Client: My target is a DUF4286 family protein from Planctomycetota, possibly a single domain of it: MNAPALYEVEATFADHTVAERWVRWMLDEHITEVCRCGATMGRLIRIDGEKVRYVAQYEFASPGQLENYLQHHAPRLRAEGASRFPLELVSYSRRTGIILRPGG

The starting design is an antibody Fv, numbered sequentially along each chain: VH: QVQLQESGPGLVKPSETLSLTCTVSGGSIKKKPWSWIRQPPGKGLEWIGYIVDEEVIVYNPSLKSRVTISVDTAKNQFSLNLNSVTAADTAVYYCARGSYFSSGSYGFSNAIDVWGQGTPVTVSS VL: DIVMTQSPLSLPVTPGEPASMSCRSSQSLRASDGDNFLDWYLQKPGQSPQLLIYLASNRFSGVSDRFSGSGSGTNFTLKISRVEAEDVGVYYCMQNRRPPLTFGPGTKVDIK

Predicted structure:
């Protein structure tokens, strides 16, 4: 069975104005570019709570496709993000997984 | 004021490794983009790569197989290693800092606003 | 890689007169929001480069208002409204739209 792979990027901000600009950049440009580089879908989720946090979720057709993205594309795309949004103003955490069964 | 100073040997033999260190004073090295750029004699500027903490490391593809850039936060330094040098690697080597400038759109542009004085490196027998 | 070209490569100038130079990129430097990711640097004789212009048209802090940048997409211009002797040096454009960051070959400005 080919199990889809999940890649999540959580972004945390202190300044909601910076976050709003980051959200526009993500929706207008960056998520599309990640999909051009191998993701089969991407979406951005605002996380409830006091902290200003978002999760970009990406699905890849397989763990192998995700590994190829991480090796060959992610460094450039992370650099483009860090060029536009200083790491002083946004912190990232990342995780990967395998999608075992779609929920209903 | 932030100041950058390159240090390392000025003469390196062919096939050996060029190692340079940039010492940052007057500011923290954390979370800013730090570049290495070189200029061969009488020629233009070539970007080697940059590093932001240990999270973002990007190299010029023309040098990627031979180059390593690293950061030492405790010493407030970042470094360049270039393996297997030839005469073509003779140049003045600059370390440089990027800073973020607000735009009227998404957020920021990263432009290189602080440069070290440069250190000449000759690759010769 | 985005290839940067500049013209002229050598620009003799007379103090007090205007000067203009061009930079061209092999791919658009314009982002989807309209920003143009092109910077200009000056390297005076014997010195390290210094930032003049960022995002095509914004002067860096402390840069004389005699310098102005313009252009969009693949074509950019740096102008000096009134050349002074201290403006001698090599002017580089650089794109920071996509890694690798690439410089043009430079325009060398000298006094006639």
């Amino acid at each position: 069975m080919n199990a889809p792979a999940l890649y999540e990027v959580e972004a945390t901000f202190a300044d909601h104005t910076v976050a709003e600009r980051w959200v526009r950049w993500m929706l207008d440009e960056h998520i599309t570019e990640v999909c051009r580089c191998g993701a089969t879908m991407g979406r951005l989720i605002r996380i409830d709570g006091e902290k200003v946090r978002y999760v970009a979720q990406y699905e890849f057709a397989s763990p192998g496709q995700l590994e190829n993205y991480l090796q060959h594309h992610a460094p450039r795309l992370r650099a483009e993000g860090a060029s536009r949004f200083p790491l002083e103003l946004v912190s990232y955490s990342r995780r990967t997984g395998i999608i075992l069964r779609p929920g209903g | 004021q932030v100041q950058l100073q390159e240090s390392g040997p000025g003469l390196v033999k062919p096939s050996e490794t060029l190692s340079l260190t940039c010492t940052v004073s007057g500011g923290s090295i954390k979370k800013k983009p730090w570049s290495w750029i070189r200029q061969p004699p009488g020629k233009g500027l070539e970007w080697i790569g940059y590093i932001v903490d240990e999270e973002v490391i990007v190299y010029n593809p023309s040098l990627k197989s031979r180059v390593t850039i690293s950061v030492d936060t405790a010493k407030n330094q970042f470094s360049l290693n270039l393996n297997s040098v030839t005469a073509a690697d003779t140049a003045v080597y600059y370390c440089a800092r990027g800073s973020y400038f607000s735009s009227g759109s998404y957020g920021f542009s990263n432009a290189i606003d602080v440069w070290g004085q440069g250190t000449p490196v000759t690759v010769s027998s | 890689d985005i290839v940067m070209t500049q013209s002229p490569l050598s620009l003799p100038v007379t103090p007090g007169e205007p000067a203009s130079m061009s930079c061209r990129s092999s791919q658009s430097l314009r982002a989807s929001d309209g920003d143009n990711f092109l910077d200009w640097y000056l390297q005076k004789p014997g010195q390290s480069p210094q930032l003049l212009i960022y995002l095509a048209s914004n002067r860096f802090s402390g840069v004389s208002d005699r310098f102005s940048g313009s252009g969009s997409g693949t074509n950019f211009t740096l102008k000096i409204s009134r050349v002074e002797a201290e403006d001698v040096g090599v002017y580089y454009c650089m794109q920071n739209r996509r890694p690798p960051l690439t410089f043009g070959p430079g325009t060398k400005v000298d006094i006639k």

How does it sit?

Consultant: It lies across the target's helices around residues 24–29 and 76–84 and the loop at 85–89. VH CDR-H3 reaches both helices and the loop, while VL meets the target's Glu29, Arg76, Glu80 and Arg84. All structures and binding effects here are predictions, not experimental measurements.

Client: What does VH Tyr100→Pro do?

Consultant: The tyrosine hydrogen-bonds to the backbone of target Ala82 and rests against Ser83 and Pro86. The change is predicted to be harmless, without being a gain. Proline lies against target Pro86, Glu88 and Leu89, and nearby loop residues pick up target Arg21, perhaps offsetting the lost bond. The starting design remains the current lead.

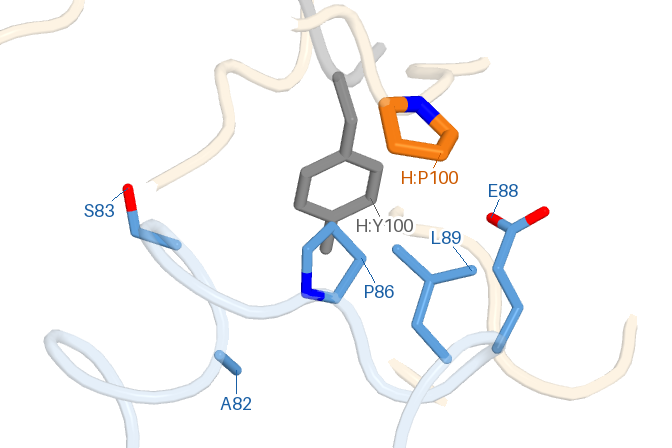
VH Tyr100→Pro beside target Ala82, Ser83, Pro86, Glu88 and Leu89, with the old side chain gray, the new one orange and target residues blue. Only one of the repeated predictions is pictured each time, with dashes for its possible hydrogen bonds; the text follows the consensus of the predictions, so the two can differ.

Client: And VH Phe108→Glu?

Consultant: The ring sits against target Arg84, Pro86 and Leu89, and its backbone hydrogen-bonds to that of Arg84. This mutant is predicted to destabilize the complex severely and is dropped. No reliable binding mode emerges, so its contacts are unknown, but burying a charge in a largely nonpolar patch is probably costly.

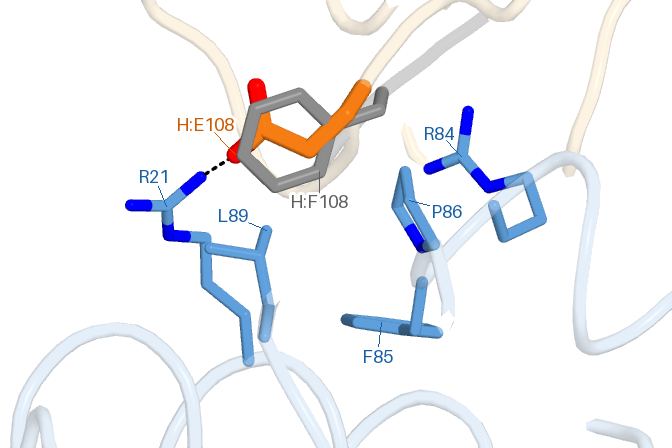
VH Phe108→Glu with target Arg21, Arg84, Phe85, Pro86 and Leu89.

Client: What about VH Phe108→Trp?

Consultant: It replaces the same ring on target Arg84, Pro86 and Leu89. Predicted affinity is higher, and this becomes the current lead. Tryptophan keeps those contacts and the backbone bond, and adds target Val18, Arg21 and Phe85. The larger ring seems to fill the space between helix and loop better, although VH Lys32 loses its salt bridge to target Glu88.

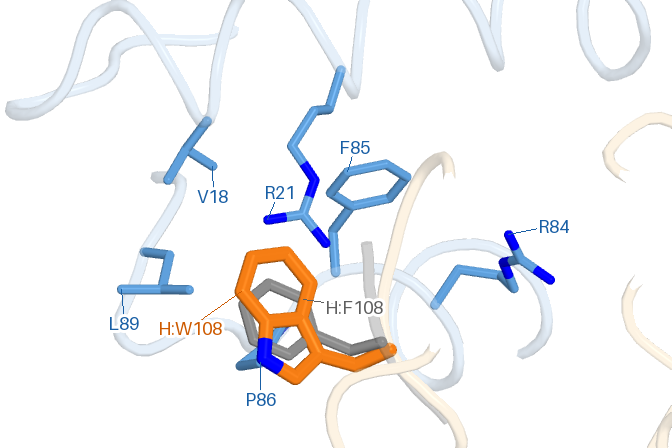
VH Phe108→Trp among target Val18, Arg21, Arg84, Phe85, Pro86 and Leu89.

Client: How does VL Pro99→Phe fare?

Consultant: This CDR-L3 proline touches target Arg76 and Glu80. The modelled interface improves, so the change joins the current lead. Phenylalanine also reaches target Ala79 and Ser83, and covering more of the helix is a likely reason. VL Arg98 escapes a repulsive approach to target Arg76, though VL Arg97 acquires one with Arg84.

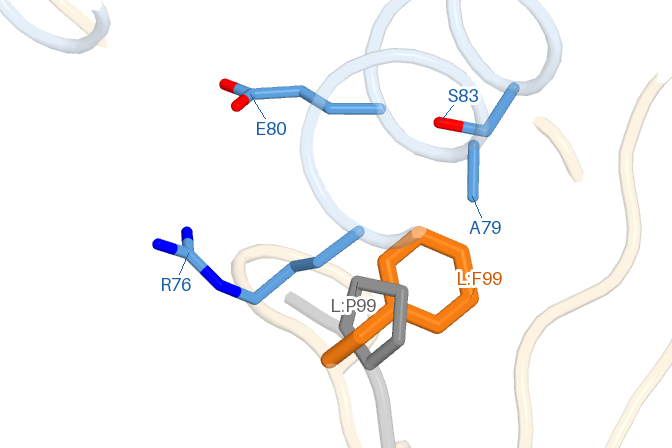
VL Pro99→Phe with target Arg76, Ala79, Glu80 and Ser83.

Client: And VL Phe37→Tyr?

Consultant: The phenylalanine leans on target Arg84. Predicted affinity is about the same, and the current lead stays. Tyrosine makes the same contact, its hydroxyl apparently finding no partner on the target.

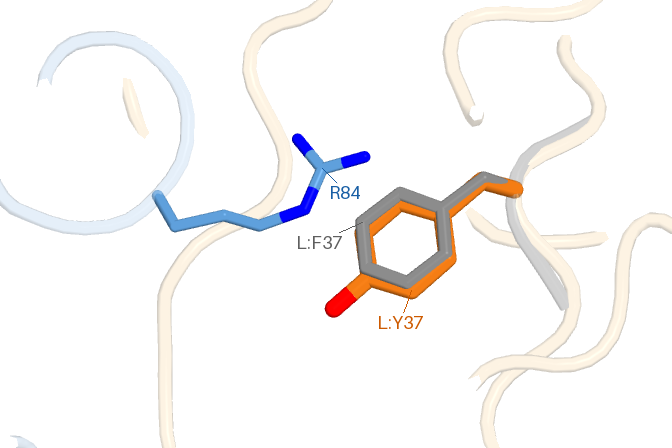
VL Phe37→Tyr beside target Arg84.

Client: What happens with VL Asp33→Gln?

Consultant: In the current lead, the aspartate forms a salt bridge with target Arg84. The modelled interface holds level, so the change is not kept. Glutamine only grazes target Glu29, but the backbone of VL Asn96 now bonds to Arg84, which may compensate.

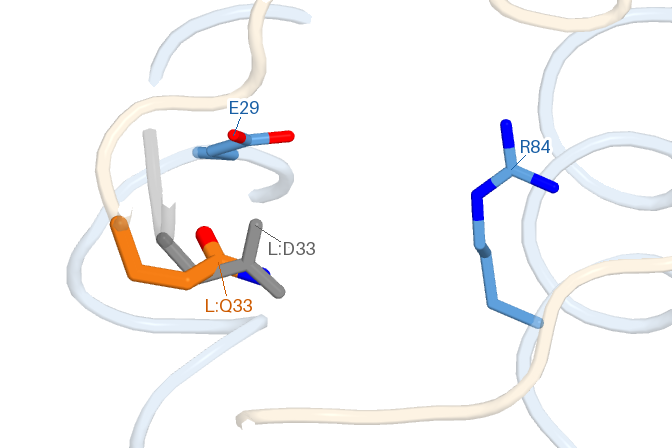
VL Asp33→Gln with target Glu29 and Arg84.

Client: And VH Tyr106→Thr?

Consultant: The tyrosine lies along target Arg24, Trp25 and Asp28, hydrogen-bonding to Asp28 and, through its backbone, to Arg21. Shrinking it is predicted to be harmless but no better, so tyrosine stays. Threonine keeps the backbone bond and the Arg24 contact, and VH Ser102 gains a bond to Arg21. The ring appears dispensable.

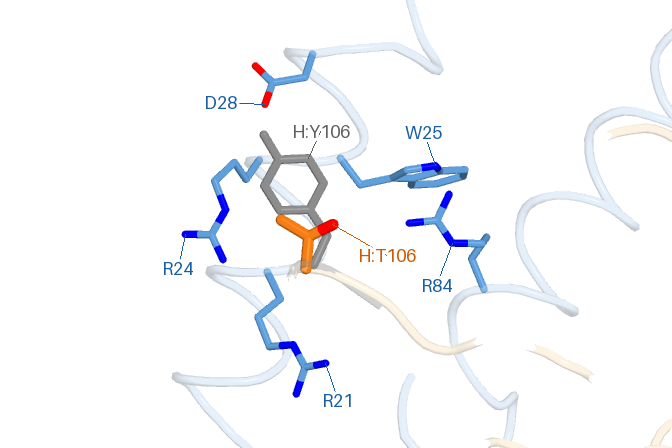
VH Tyr106→Thr with target Arg21, Arg24, Trp25, Asp28 and Arg84.

Client: What about VH Tyr50→Lys?

Consultant: This CDR-H2 tyrosine hydrogen-bonds to the backbone of target Ala79. Predicted affinity hardly moves, and the current lead stands. Lysine bonds to target Ser83 instead, while VL Phe99 loses touch with that serine, so this may be an even trade.

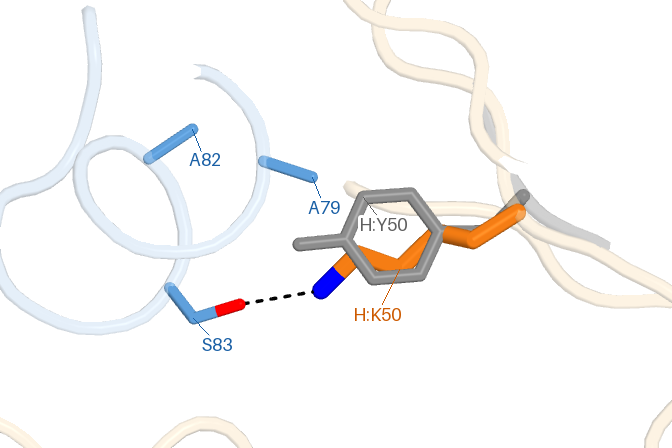
VH Tyr50→Lys near target Ala79, Ala82 and Ser83.

Client: And VH Tyr50→Leu?

Consultant: It replaces the same tyrosine bonded to target Ala79. The change is predicted to stabilize the complex and is carried into the current lead. Leucine makes no lasting contact with the target, and VL Phe99 again loses Ser83, so the contacts don't explain the gain. Possibly a compact nonpolar side chain fits the antibody better here than tyrosine or lysine.

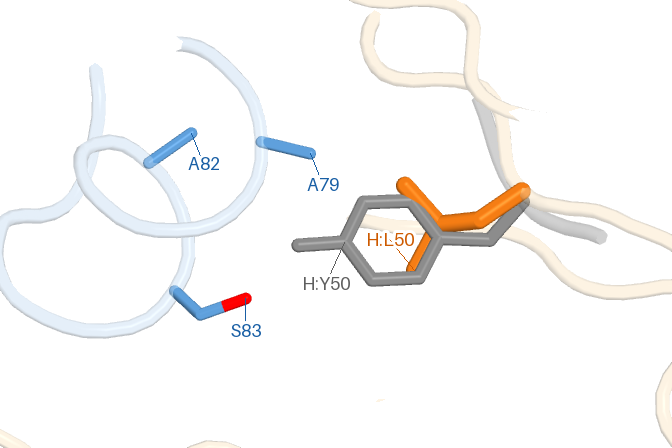
VH Tyr50→Leu near target Ala79, Ala82 and Ser83.

Client: How about VH Glu55→Ser?

Consultant: In the current lead, the glutamate rests against target Leu87. The change is predicted to be neutral and is left out. Serine merely brushes the leucine, suggesting that this contact contributes little.

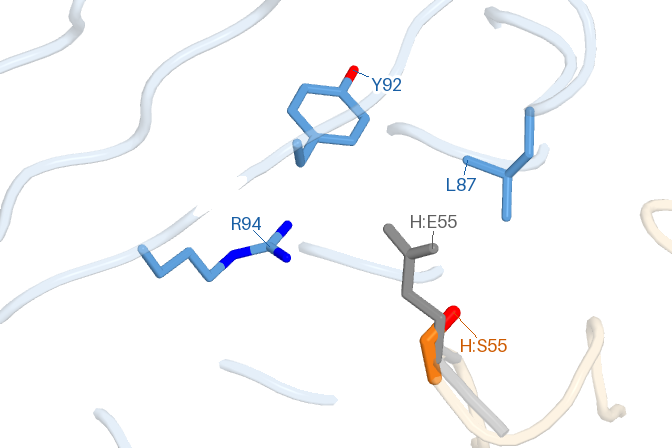
VH Glu55→Ser with target Leu87, Tyr92 and Arg94.

Client: What does VH Tyr106→Trp do?

Consultant: The tyrosine still contacts target Arg24, Trp25 and Asp28, with bonds to Asp28 and Arg21. The modelled interface is no better or worse, so tyrosine remains. Tryptophan lies against Arg21 and Arg24 and keeps the backbone bond to Arg21. All three residues seen here share that bond and the Arg24 contact, which may matter more than size.

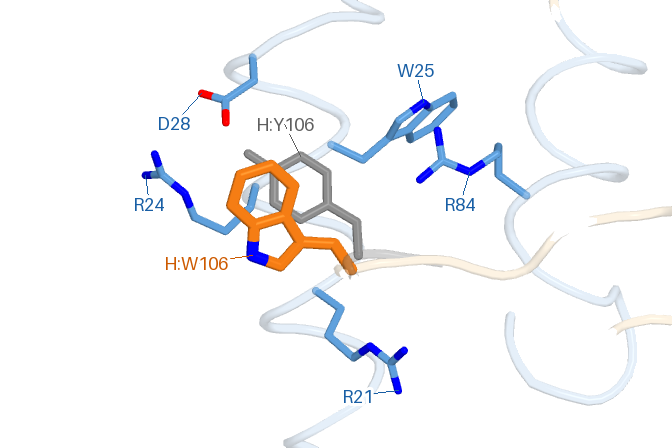
VH Tyr106→Trp with target Arg21, Arg24, Trp25, Asp28 and Arg84.

Client: And VL Arg98→Pro?

Consultant: The arginine forms salt bridges with target Glu33 and Glu80. Predicted affinity is lower, and the mutant is set aside. Proline scarcely reaches Glu80 and cannot pair with either acid. Lost charge pairing is the likely cause, though proline may also strain the loop.

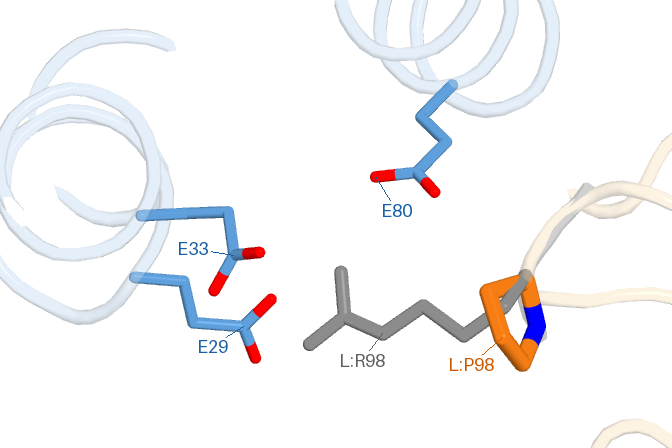
VL Arg98→Pro with target Glu29, Glu33 and Glu80.

Client: What about VL Asp33→Asn?

Consultant: The aspartate pairs with target Arg84. Removing its charge is predicted to be harmless, with no benefit, so the current lead is unchanged. Asparagine has no persistent target contact, while VL Ser32 settles against target Glu29. As with glutamine, the salt bridge seems expendable.

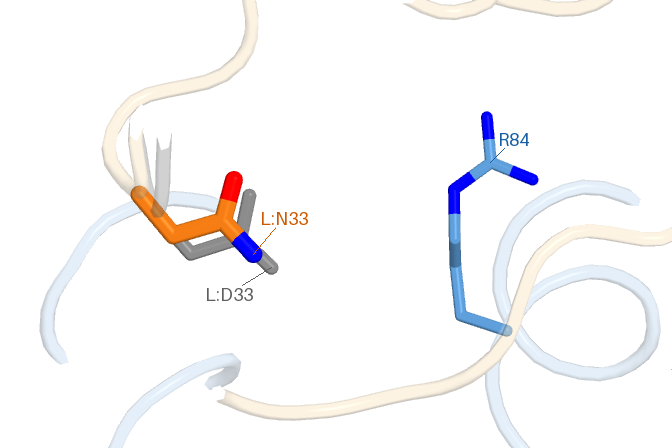
VL Asp33→Asn beside target Arg84.

Client: And VH Gly107→Ser?

Consultant: The glycine's backbone hydrogen-bonds to target Arg21. Predicted affinity stays level, and glycine is retained. Serine touches target Arg84 and Phe85 instead. Arg84 gains a bond from VL Asn96 but loses one from VH Trp108 and its salt bridge with VL Asp33, so the shifts plausibly cancel.

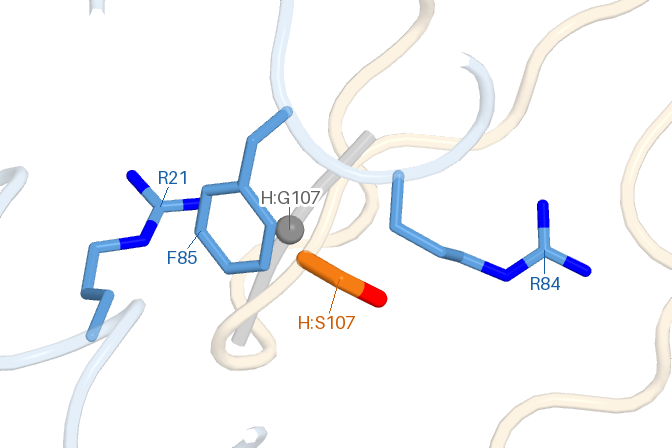
VH Gly107→Ser with target Arg21, Arg84 and Phe85.

Client: Which design is best overall?

Consultant: The one with VH Phe108→Trp, VL Pro99→Phe and VH Tyr50→Leu. Its interface is modelled with confidence, and its predicted affinity is much higher than the start's: VH: QVQLQESGPGLVKPSETLSLTCTVSGGSIKKKPWSWIRQPPGKGLEWIGLIVDEEVIVYNPSLKSRVTISVDTAKNQFSLNLNSVTAADTAVYYCARGSYFSSGSYGWSNAIDVWGQGTPVTVSS VL: DIVMTQSPLSLPVTPGEPASMSCRSSQSLRASDGDNFLDWYLQKPGQSPQLLIYLASNRFSGVSDRFSGSGSGTNFTLKISRVEAEDVGVYYCMQNRRFPLTFGPGTKVDIK

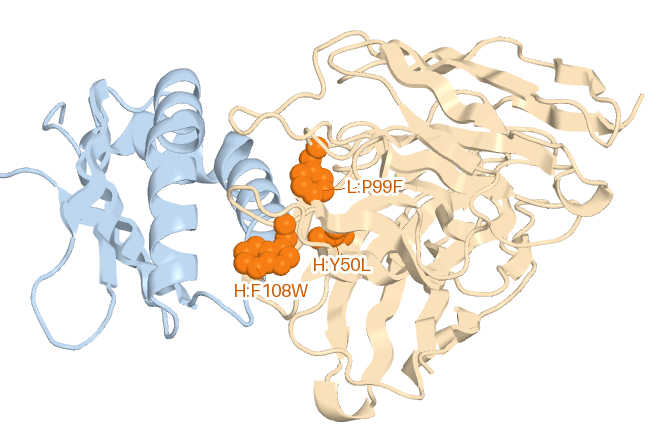
The whole final complex, with the target pale blue, the binder pale orange and side chains that differ from the start as orange spheres.

Client: So what does this target want from a binder?

Consultant: The predictions favor a large aromatic at VH 108, reaching target Val18, Arg21, Arg84, Phe85, Pro86 and Leu89. They favor phenylalanine at VL 99 along the helix at target Arg76, Ala79 and Glu80, and a positive side chain at VL 98 between target Glu33 and Glu80. At VH 50 they prefer leucine to tyrosine or lysine, for unclear reasons. VH 55, 100, 106 and 107 and VL 33 and 37 tolerate the changes tried without gaining. They argue against proline at VL 98 and, most strongly, a negative charge at VH 108.